The target was the RNA-binding protein KhpA from Chloroflexota.

Target sequence: MAETSDRNEEDTRDFSDEDGSPVDAMREMIEYIARALASNPDNVSVTDEGDGDHIFLRLSVDDEDKGKVIGRNGRVAQSMRSLLRVAAVKTDTRVSLEID

Starting minibinder sequence: SALSEEEFERLIEEYLDEAEEYVREYWREVGEADDELLEEIREEARELVRAVREELGDEFSDRLLRAIVYIIEILALEGAASRRYREYFREEVR

In silico complex, binder last:
Amino acid sequence: MAETSDRNEEDTRDFSDEDGSPVDAMREMIEYIARALASNPDNVSVTDEGDGDHIFLRLSVDDEDKGKVIGRNGRVAQSMRSLLRVAAVKTDTRVSLEID
Amino acid sequence: SALSEEEFERLIEEYLDEAEEYVREYWREVGEADDELLEEIREEARELVRAVREELGDEFSDRLLRAIVYIIEILALEGAASRRYREYFREEVR
């Protein structure tokens, strides 16, 4: 499988970079948003687990920041989950967000 | 200082349009296009940015707004396979 197959040149393939994956990008996105909301951003962590069909992102924050990443009426968490669901359509995976 | 509601809504659309130009340049390069997915992602981006602003109040900055909009639109539409997305992500959002 050619890494840099170019559709414009009739030999196009998906580009793949072993340093990055859709899961890494999604994890980094959630981490960035959570760090922006947290009073203790150094204690924010996001891990990913799962297989090729279903990936679980686990967001961990300090207890005092949990309400902030969930947001009023769960609005922030719901928006993050909706965004992940829509983005996963393009990556052909299911991605779930767990907030500890 | 806090952005007025009018300024905030204008900036959202400005940054969405800037990110879309990046996505459409990538789509031209790889021969793709998905206008319906683009509109879904843009709407989800608007909602998330509004929710984050509600939580942060006066701490919500123009830089944070831009980074969130860019991350959302580029991630969802270009995917993480692009080396340029990862370079942008490392420099703008970390």
């Amino acid at each position: 499988m050619a890494e840099t197959s170019d559709r414009n040149e009739e030999d196009t393939r998906d580009f793949s970079d072993e340093d990055g994956s859709p899961v890494d990008a999604m994890r980094e996105m959630i981490e960035y948003i959570a760090r922006a909301l947290a009073s203790n951003p150094d204690n924010v962590s996001v891990t990913d687990e799962g297989d090729g069909d279903h990936i679980f992102l686990r967001l961990s924050v300090d207890d005092e920041d949990k309400g902030k990443v969930i947001g009023r009426n769960g609005r922030v968490a719901q928006s993050m989950r909706s965004l992940l669901r829509v983005a996963a359509v393009k990556t052909d995976t299911r991605v779930s967000l767990e907030i500890d | 200082s806090a952005l007025s509601e009018e300024e905030f809504e204008r900036l959202i659309e400005e940054y969405l349009d800037e990110a879309e130009e990046y996505v459409r340049e990538y789509w031209r390069e790889v021969g793709e296009a998905d206008d319906e997915l683009l509109e879904e992602i843009r709407e989800e981006a608007r909602e998330l940015v509004r929710a984050v602003r509600e939580e942060l109040g006066d701490e919500f900055s123009d830089r944070l707004l831009r980074a969130i909009v860019y991350i959302i639109e580029i991630l969802a539409l270009e995917g993480a396979a692009s080396r340029r997305y990862r370079e942008y992500f490392r420099e703008e959002v970390r």

All structures and effects on binding were computed, not measured, and reflect a structure prediction model's assessment of the interface.

## Mutant 1: L77W

L77W enlarged a binder loop leucine that grazed target Lys90. Predicted affinity was essentially unchanged, and the starting design remained the template. The binder repositioned and its Glu40 reached target Val86, but Trp77 found no lasting partner, suggesting that the added bulk went unused.

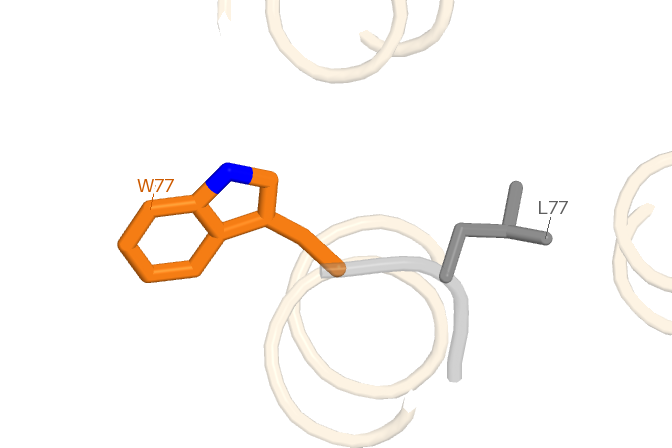
Close-up of L77W, with the old binder overlaid on the new pose and no target residue near enough to draw (in close-ups, old side chains are gray, new ones orange and target residues blue). Here and below, any dashes link polar atoms that lie close in one sampled model; only those that persist from model to model count as bonds in the text.

## Mutant 2: E78D/V93I

In the binder, loop residue Glu78 had no consistent contact with the target, while Val93 in helix 4 lay against target Tyr32. E78D/V93I was predicted to strengthen binding and became the template. In an adjusted pose, Ile93 stayed on Tyr32, Asp78 brushed target Lys90, and binder Arg86 met target Glu28. The larger isoleucine may have covered the aromatic ring better, although neither mutation was tested alone.

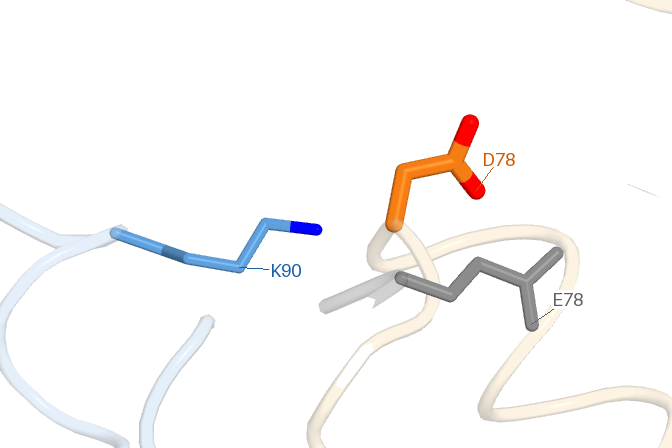
Close-up of E78D with target Lys90.

## Mutant 3: I41A/E44A/A51E

These mutations lay in binder helix 2, where Ile41 skimmed target Leu83 and Val86, Glu44 contacted target Ser82 and Leu83, and Ala51 sat against target Arg75 and Val76. The modelled interface deteriorated sharply, and the template was kept. Glu51 retained the alanine's neighbours, but the binder moved and its Glu54 lost a salt bridge to target Arg75. Crowding at position 51 or the loss of side-chain surface at 41 and 44 could have been responsible.

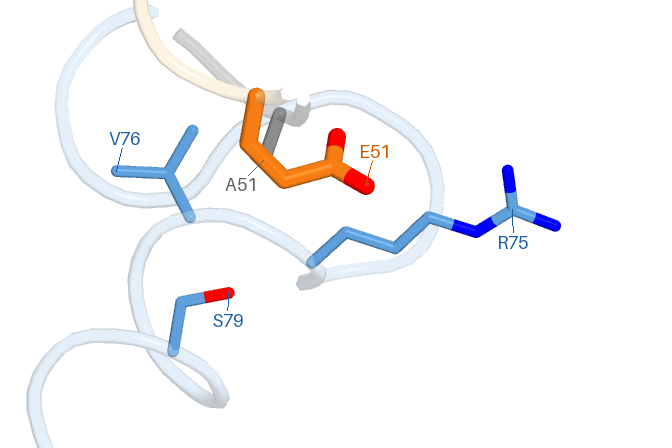
Close-up of A51E with target Arg75, Val76 and Ser79.

## Mutant 4: I71G

I71G removed a side chain in binder helix 3 that rested on target Met29 and Tyr32. It was predicted to weaken binding and was not retained. Gly71 kept only a marginal contact with Met29. Glycine probably left this hydrophobic patch uncovered and may also have loosened the helix.

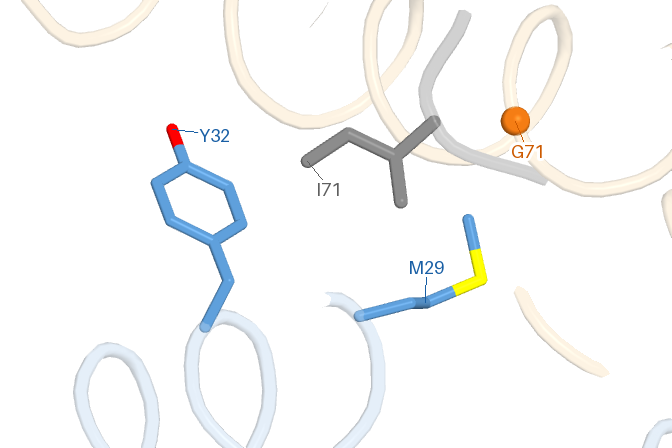
Close-up of I71G with target Met29 and Tyr32.

## Mutant 5: I68W

Binder Ile68, which contacted target Tyr32 and Ile33 from helix 3, was replaced by tryptophan. Predicted affinity decreased, so the isoleucine stayed. Trp68 touched target Tyr32 and Ala36 but not Ile33, and binder Leu64 lost its own contact with Ala36. The indole appeared too large for the site, displacing a neighbour.

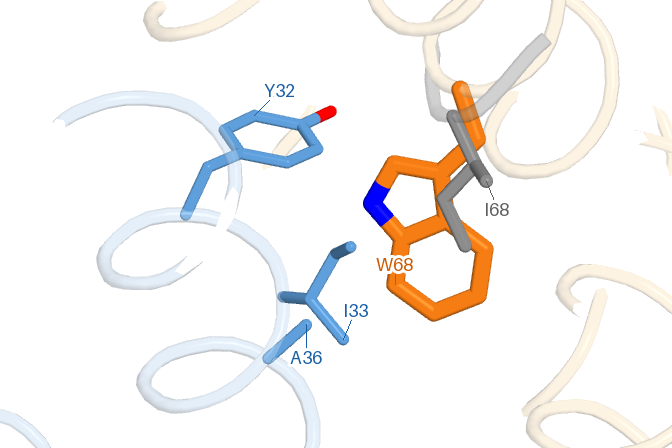
Close-up of I68W with target Tyr32, Ile33 and Ala36.

## Mutant 6: L48E/I93W

Binder Leu48 in helix 2 nestled among target Ile33, Ser79 and Met80, and binder Ile93 adjoined target Tyr32. L48E/I93W was predicted to destabilize the complex severely and was discarded. The binder could not be placed reliably, so no new contacts could be assigned. Burying a carboxylate in a largely nonpolar site was a plausible cause, though the tryptophan may have contributed.

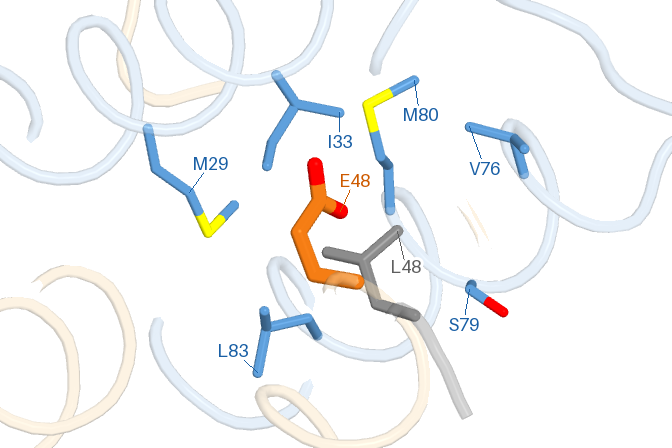
Close-up of L48E, overlaid on the template's pose, with target Met29, Ile33, Val76, Ser79, Met80 and Leu83.

## Mutant 7: L48P/R90L

L48P/R90L replaced the same leucine together with binder Arg90, which formed a salt bridge from helix 4 to target Glu28. A large decrease in predicted affinity followed, and the template stood. In an altered pose, Pro48 met target Ser82 and Leu83, which binder Glu44 no longer reached, and Leu90 touched Glu28 without pairing with its charge. Proline lacks a backbone amide hydrogen and may have distorted helix 2, but its effect was not separated from that of the lost salt bridge.

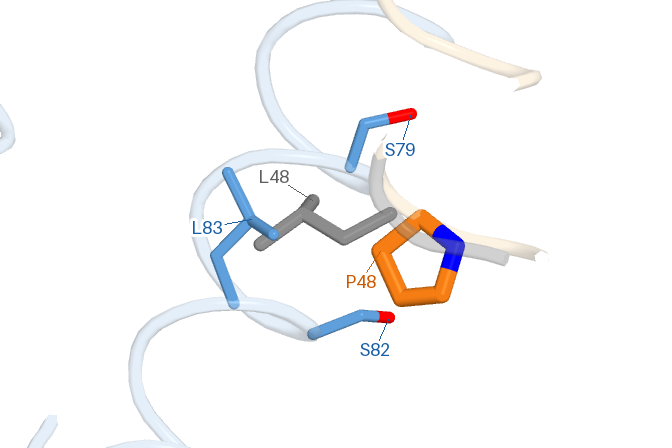
Close-up of L48P with target Ser79, Ser82 and Leu83, the old binder overlaid on the new pose.

## Mutant 8: E73M

E73M changed a glutamate in binder helix 3 that made no persistent contact with the target. The mutation was predicted to boost binding and was carried forward. Met73 did not engage the target either, so the contacts did not explain the gain.

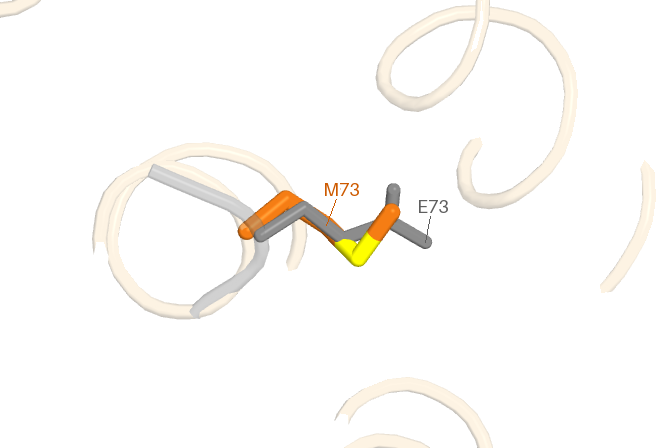
Close-up of E73M, with no target residue near enough to draw.

## Mutant 9: L37F/A51V/E54M

Along binder helix 2, Leu37 touched target Lys90, Ala51 faced target Arg75 and Val76, and Glu54 formed salt bridges with target Arg72 and Arg75. L37F/A51V/E54M left predicted affinity about level and was not adopted. Phe37 extended to target Val86 and Ala87, Val51 kept the existing contacts, and Met54 only grazed the arginines. Added hydrophobic contact may have offset the lost charge pairs.

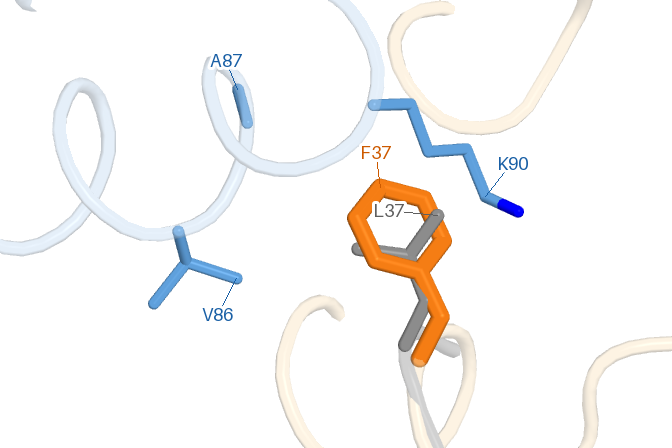
Close-up of L37F with target Val86, Ala87 and Lys90.

## Mutant 10: I71G

I71G was repeated on the template carrying Met73, in which binder Ile71 contacted target Glu28, Met29 and Tyr32. It was again predicted to diminish binding and was dropped. Gly71 scarcely reached Met29, and binder Leu75 lost contact with that methionine too, consistent with a need for hydrophobic bulk at position 71.

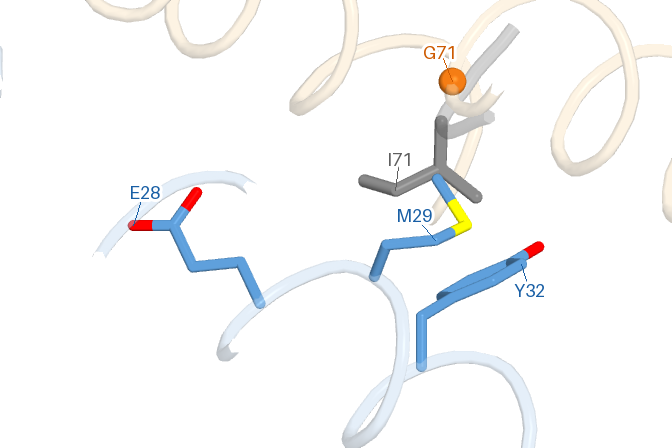
Close-up of I71G with target Glu28, Met29 and Tyr32.

## Mutant 11: L48F/L56T/I71L

Before these mutations, binder Leu48 contacted target Ile33, Ser79, Met80 and Leu83, binder Leu56 touched target Leu37, and binder Ile71 spanned target Glu28, Met29 and Tyr32. The combination was predicted to weaken binding greatly and was rejected. Phe48 kept the leucine's partners, but Leu71 held only Tyr32. Target Leu37 was left with a faint contact from Thr56 and lost those from binder Val52 and Glu55. Poorer coverage of both hydrophobic patches was the likely cause, though no single mutation could be blamed.

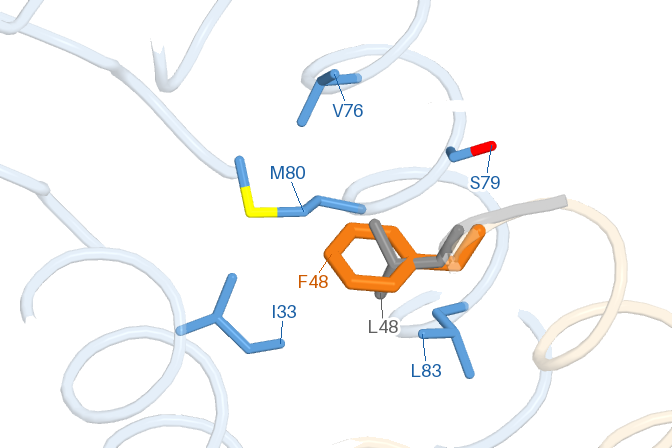
Close-up of L48F with target Ile33, Val76, Ser79, Met80 and Leu83.

## Mutant 12: E39R

E39R reversed the charge of a binder helix 2 residue with no regular partner on the target. The modelled interface neither improved nor deteriorated appreciably, and the template was unchanged. Although binder Glu44 picked up target Val86, Arg39 remained unengaged, probably because it faced solvent.

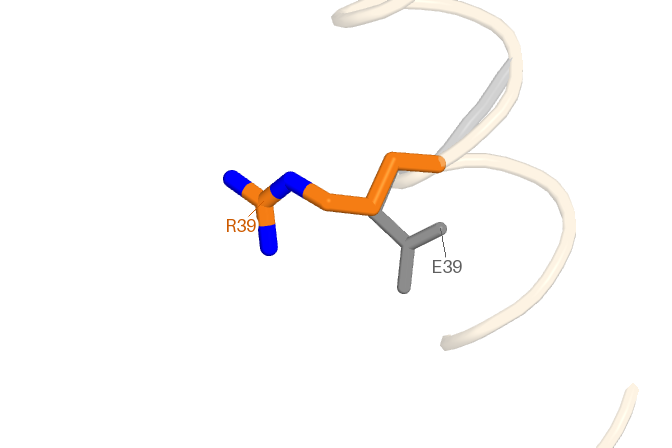
Close-up of E39R, with the old binder overlaid on the new pose and no target residue near enough to draw.

## Mutant 13: E40D/R86E/R90Q

Binder Glu40 touched target Val86, while binder Arg86 and Arg90 both paired with target Glu28, and Arg86 also contacted target Gly20 and Ala25. E40D/R86E/R90Q had little effect on predicted affinity and was not kept. Asp40 still met Val86, Gln90 disengaged, and Glu86 placed a negative charge near Glu28. The contacts did not account for this tolerance, which suggested that the salt bridges contributed little.

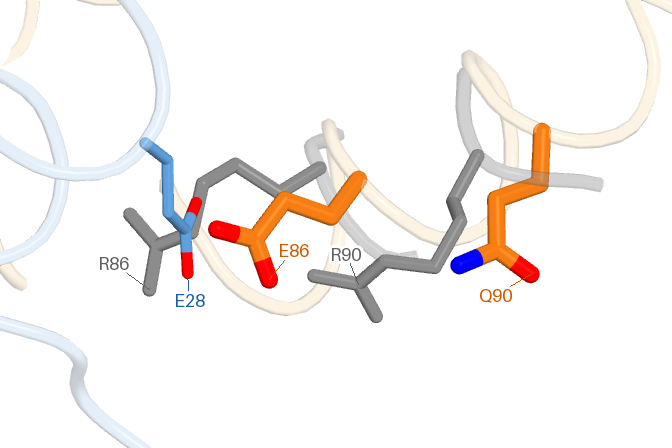
Close-up of R86E/R90Q with target Glu28, the old binder overlaid on the new pose.

## Mutant 14: Y70L/R84E/Y88A

These mutations replaced binder Tyr70 in helix 3 and Arg84 and Tyr88 in helix 4, none of which consistently touched the target. The modelled interface improved, and this mutant became the template. The new side chains also stayed off the target, but binder Val52, Ser82 and Arg83 gained contacts with target Ile33, Gly20 and Asp19, respectively. Together the mutations may have let helix 4 settle against the target loop bearing Asp19 and Gly20.

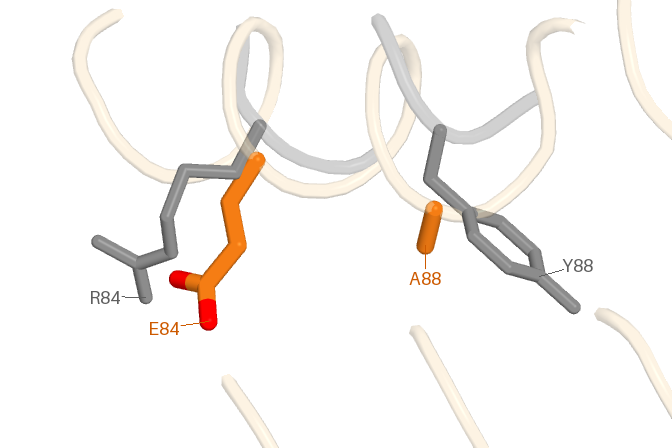
Close-up of R84E/Y88A, with no target residue near enough to draw.

## Mutant 15: R83Q

R83Q neutralized the binder arginine that now lay against target Asp19. Binding was predicted to weaken, so Arg83 was retained. Gln83 made only glancing contact with Asp19, and binder Ser82 parted from target Gly20. A long, positive side chain probably suited this acidic loop, although no salt bridge had been modelled there.

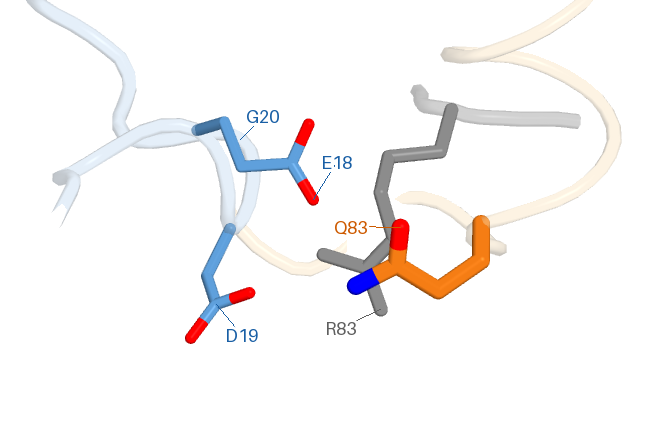
Close-up of R83Q with target Glu18, Asp19 and Gly20.

## Mutant 16: L64E/I72V

In binder helix 3, Leu64 covered target Ala36, and Ile72 contacted target Met29 and Leu83. Predicted affinity fell steeply with L64E/I72V, which was set aside. Glu64 left the interface, whereas Val72 kept both partners and added target Ile33. The binder also moved, separating its Leu48 from target Met80. A charge facing a nonpolar patch seemed the likelier cause, but the mutations were not tested separately.

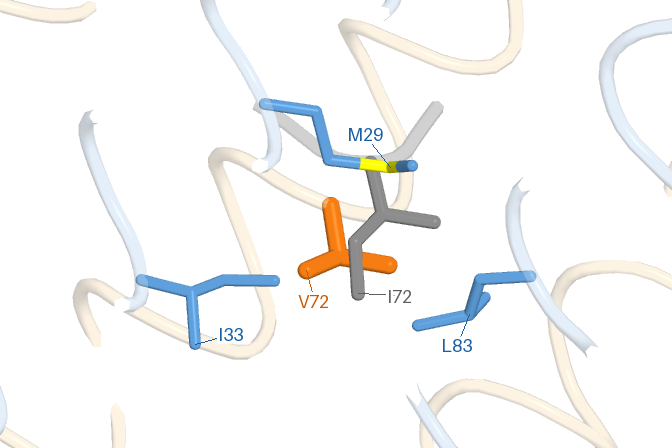
Close-up of I72V with target Met29, Ile33 and Leu83.

## Mutant 17: A51E/D78R

Binder Ala51 abutted target Arg75 and Val76, and binder Asp78 lightly touched target Gly20, Pro22 and Lys90. A51E/D78R was predicted to destabilize the complex and was not adopted. Glu51 kept the alanine's neighbours, while Arg78 had no lasting partner. As in mutant 3, the binder moved and its Glu54 lost the salt bridge to target Arg75. This recurrence suggested that Glu51 disturbed the site, although repulsion between Arg78 and target Lys90 was also possible.

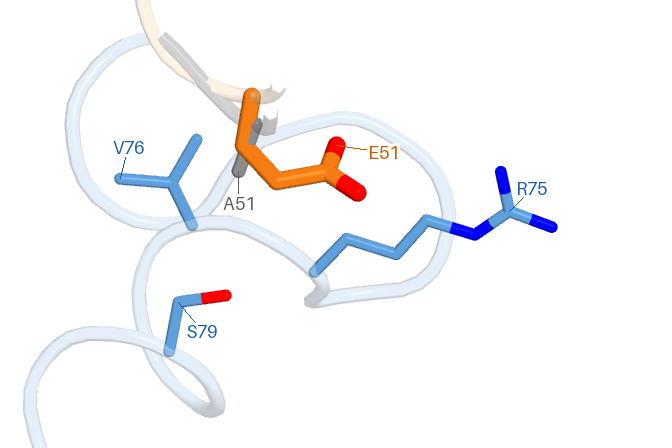
Close-up of A51E with target Arg75, Val76 and Ser79.

## Final design and predicted preferences

The best design was mutant 14, which carried Y70L/E73M/E78D/R84E/Y88A/V93I relative to the start. Its interface was modelled with confidence, and its predicted affinity was far higher than that of the starting design.

Final sequence: SALSEEEFERLIEEYLDEAEEYVREYWREVGEADDELLEEIREEARELVRAVREELGDEFSDRLLRAIVLIIMILALDGAASREYREAFREEIR

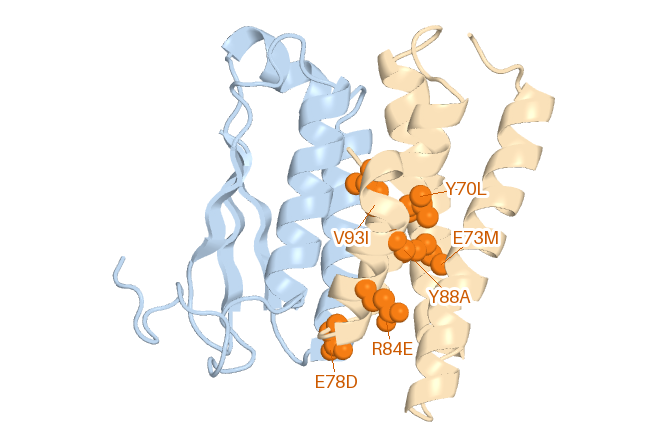
The whole final complex, with the target pale blue, the binder pale orange and side chains that differ from the start as orange spheres.

The predictions favored a binder that laid aliphatic side chains across the target's helices. From binder helix 2, Leu48 engaged target Ile33, Ser79, Met80 and Leu83, while Val52 and Leu56 covered target Leu37. From helix 3, Leu64, Ile68, Ile71, Ile72 and Leu75 covered a surface including target Met29, Tyr32, Ile33, Ala36 and Leu83, with binder Ile93 flanking Tyr32. At the rim, the predictions favored a small, uncharged residue at binder position 51 and arginine at 83, beside target Asp19. Salt bridges from binder positions 54, 86 and 90 appeared replaceable in the combinations tested.

The predicted gains came from peripheral or noncontacting positions, with the central hydrophobic residues left intact. Glycine at binder position 71, tryptophan at 68 and glutamine at 83 were each disfavored. Glutamate at 48, 51 or 64, proline at 48 and the reshaped core of L48F/L56T/I71L also appeared best avoided, although that evidence came only from combined mutations.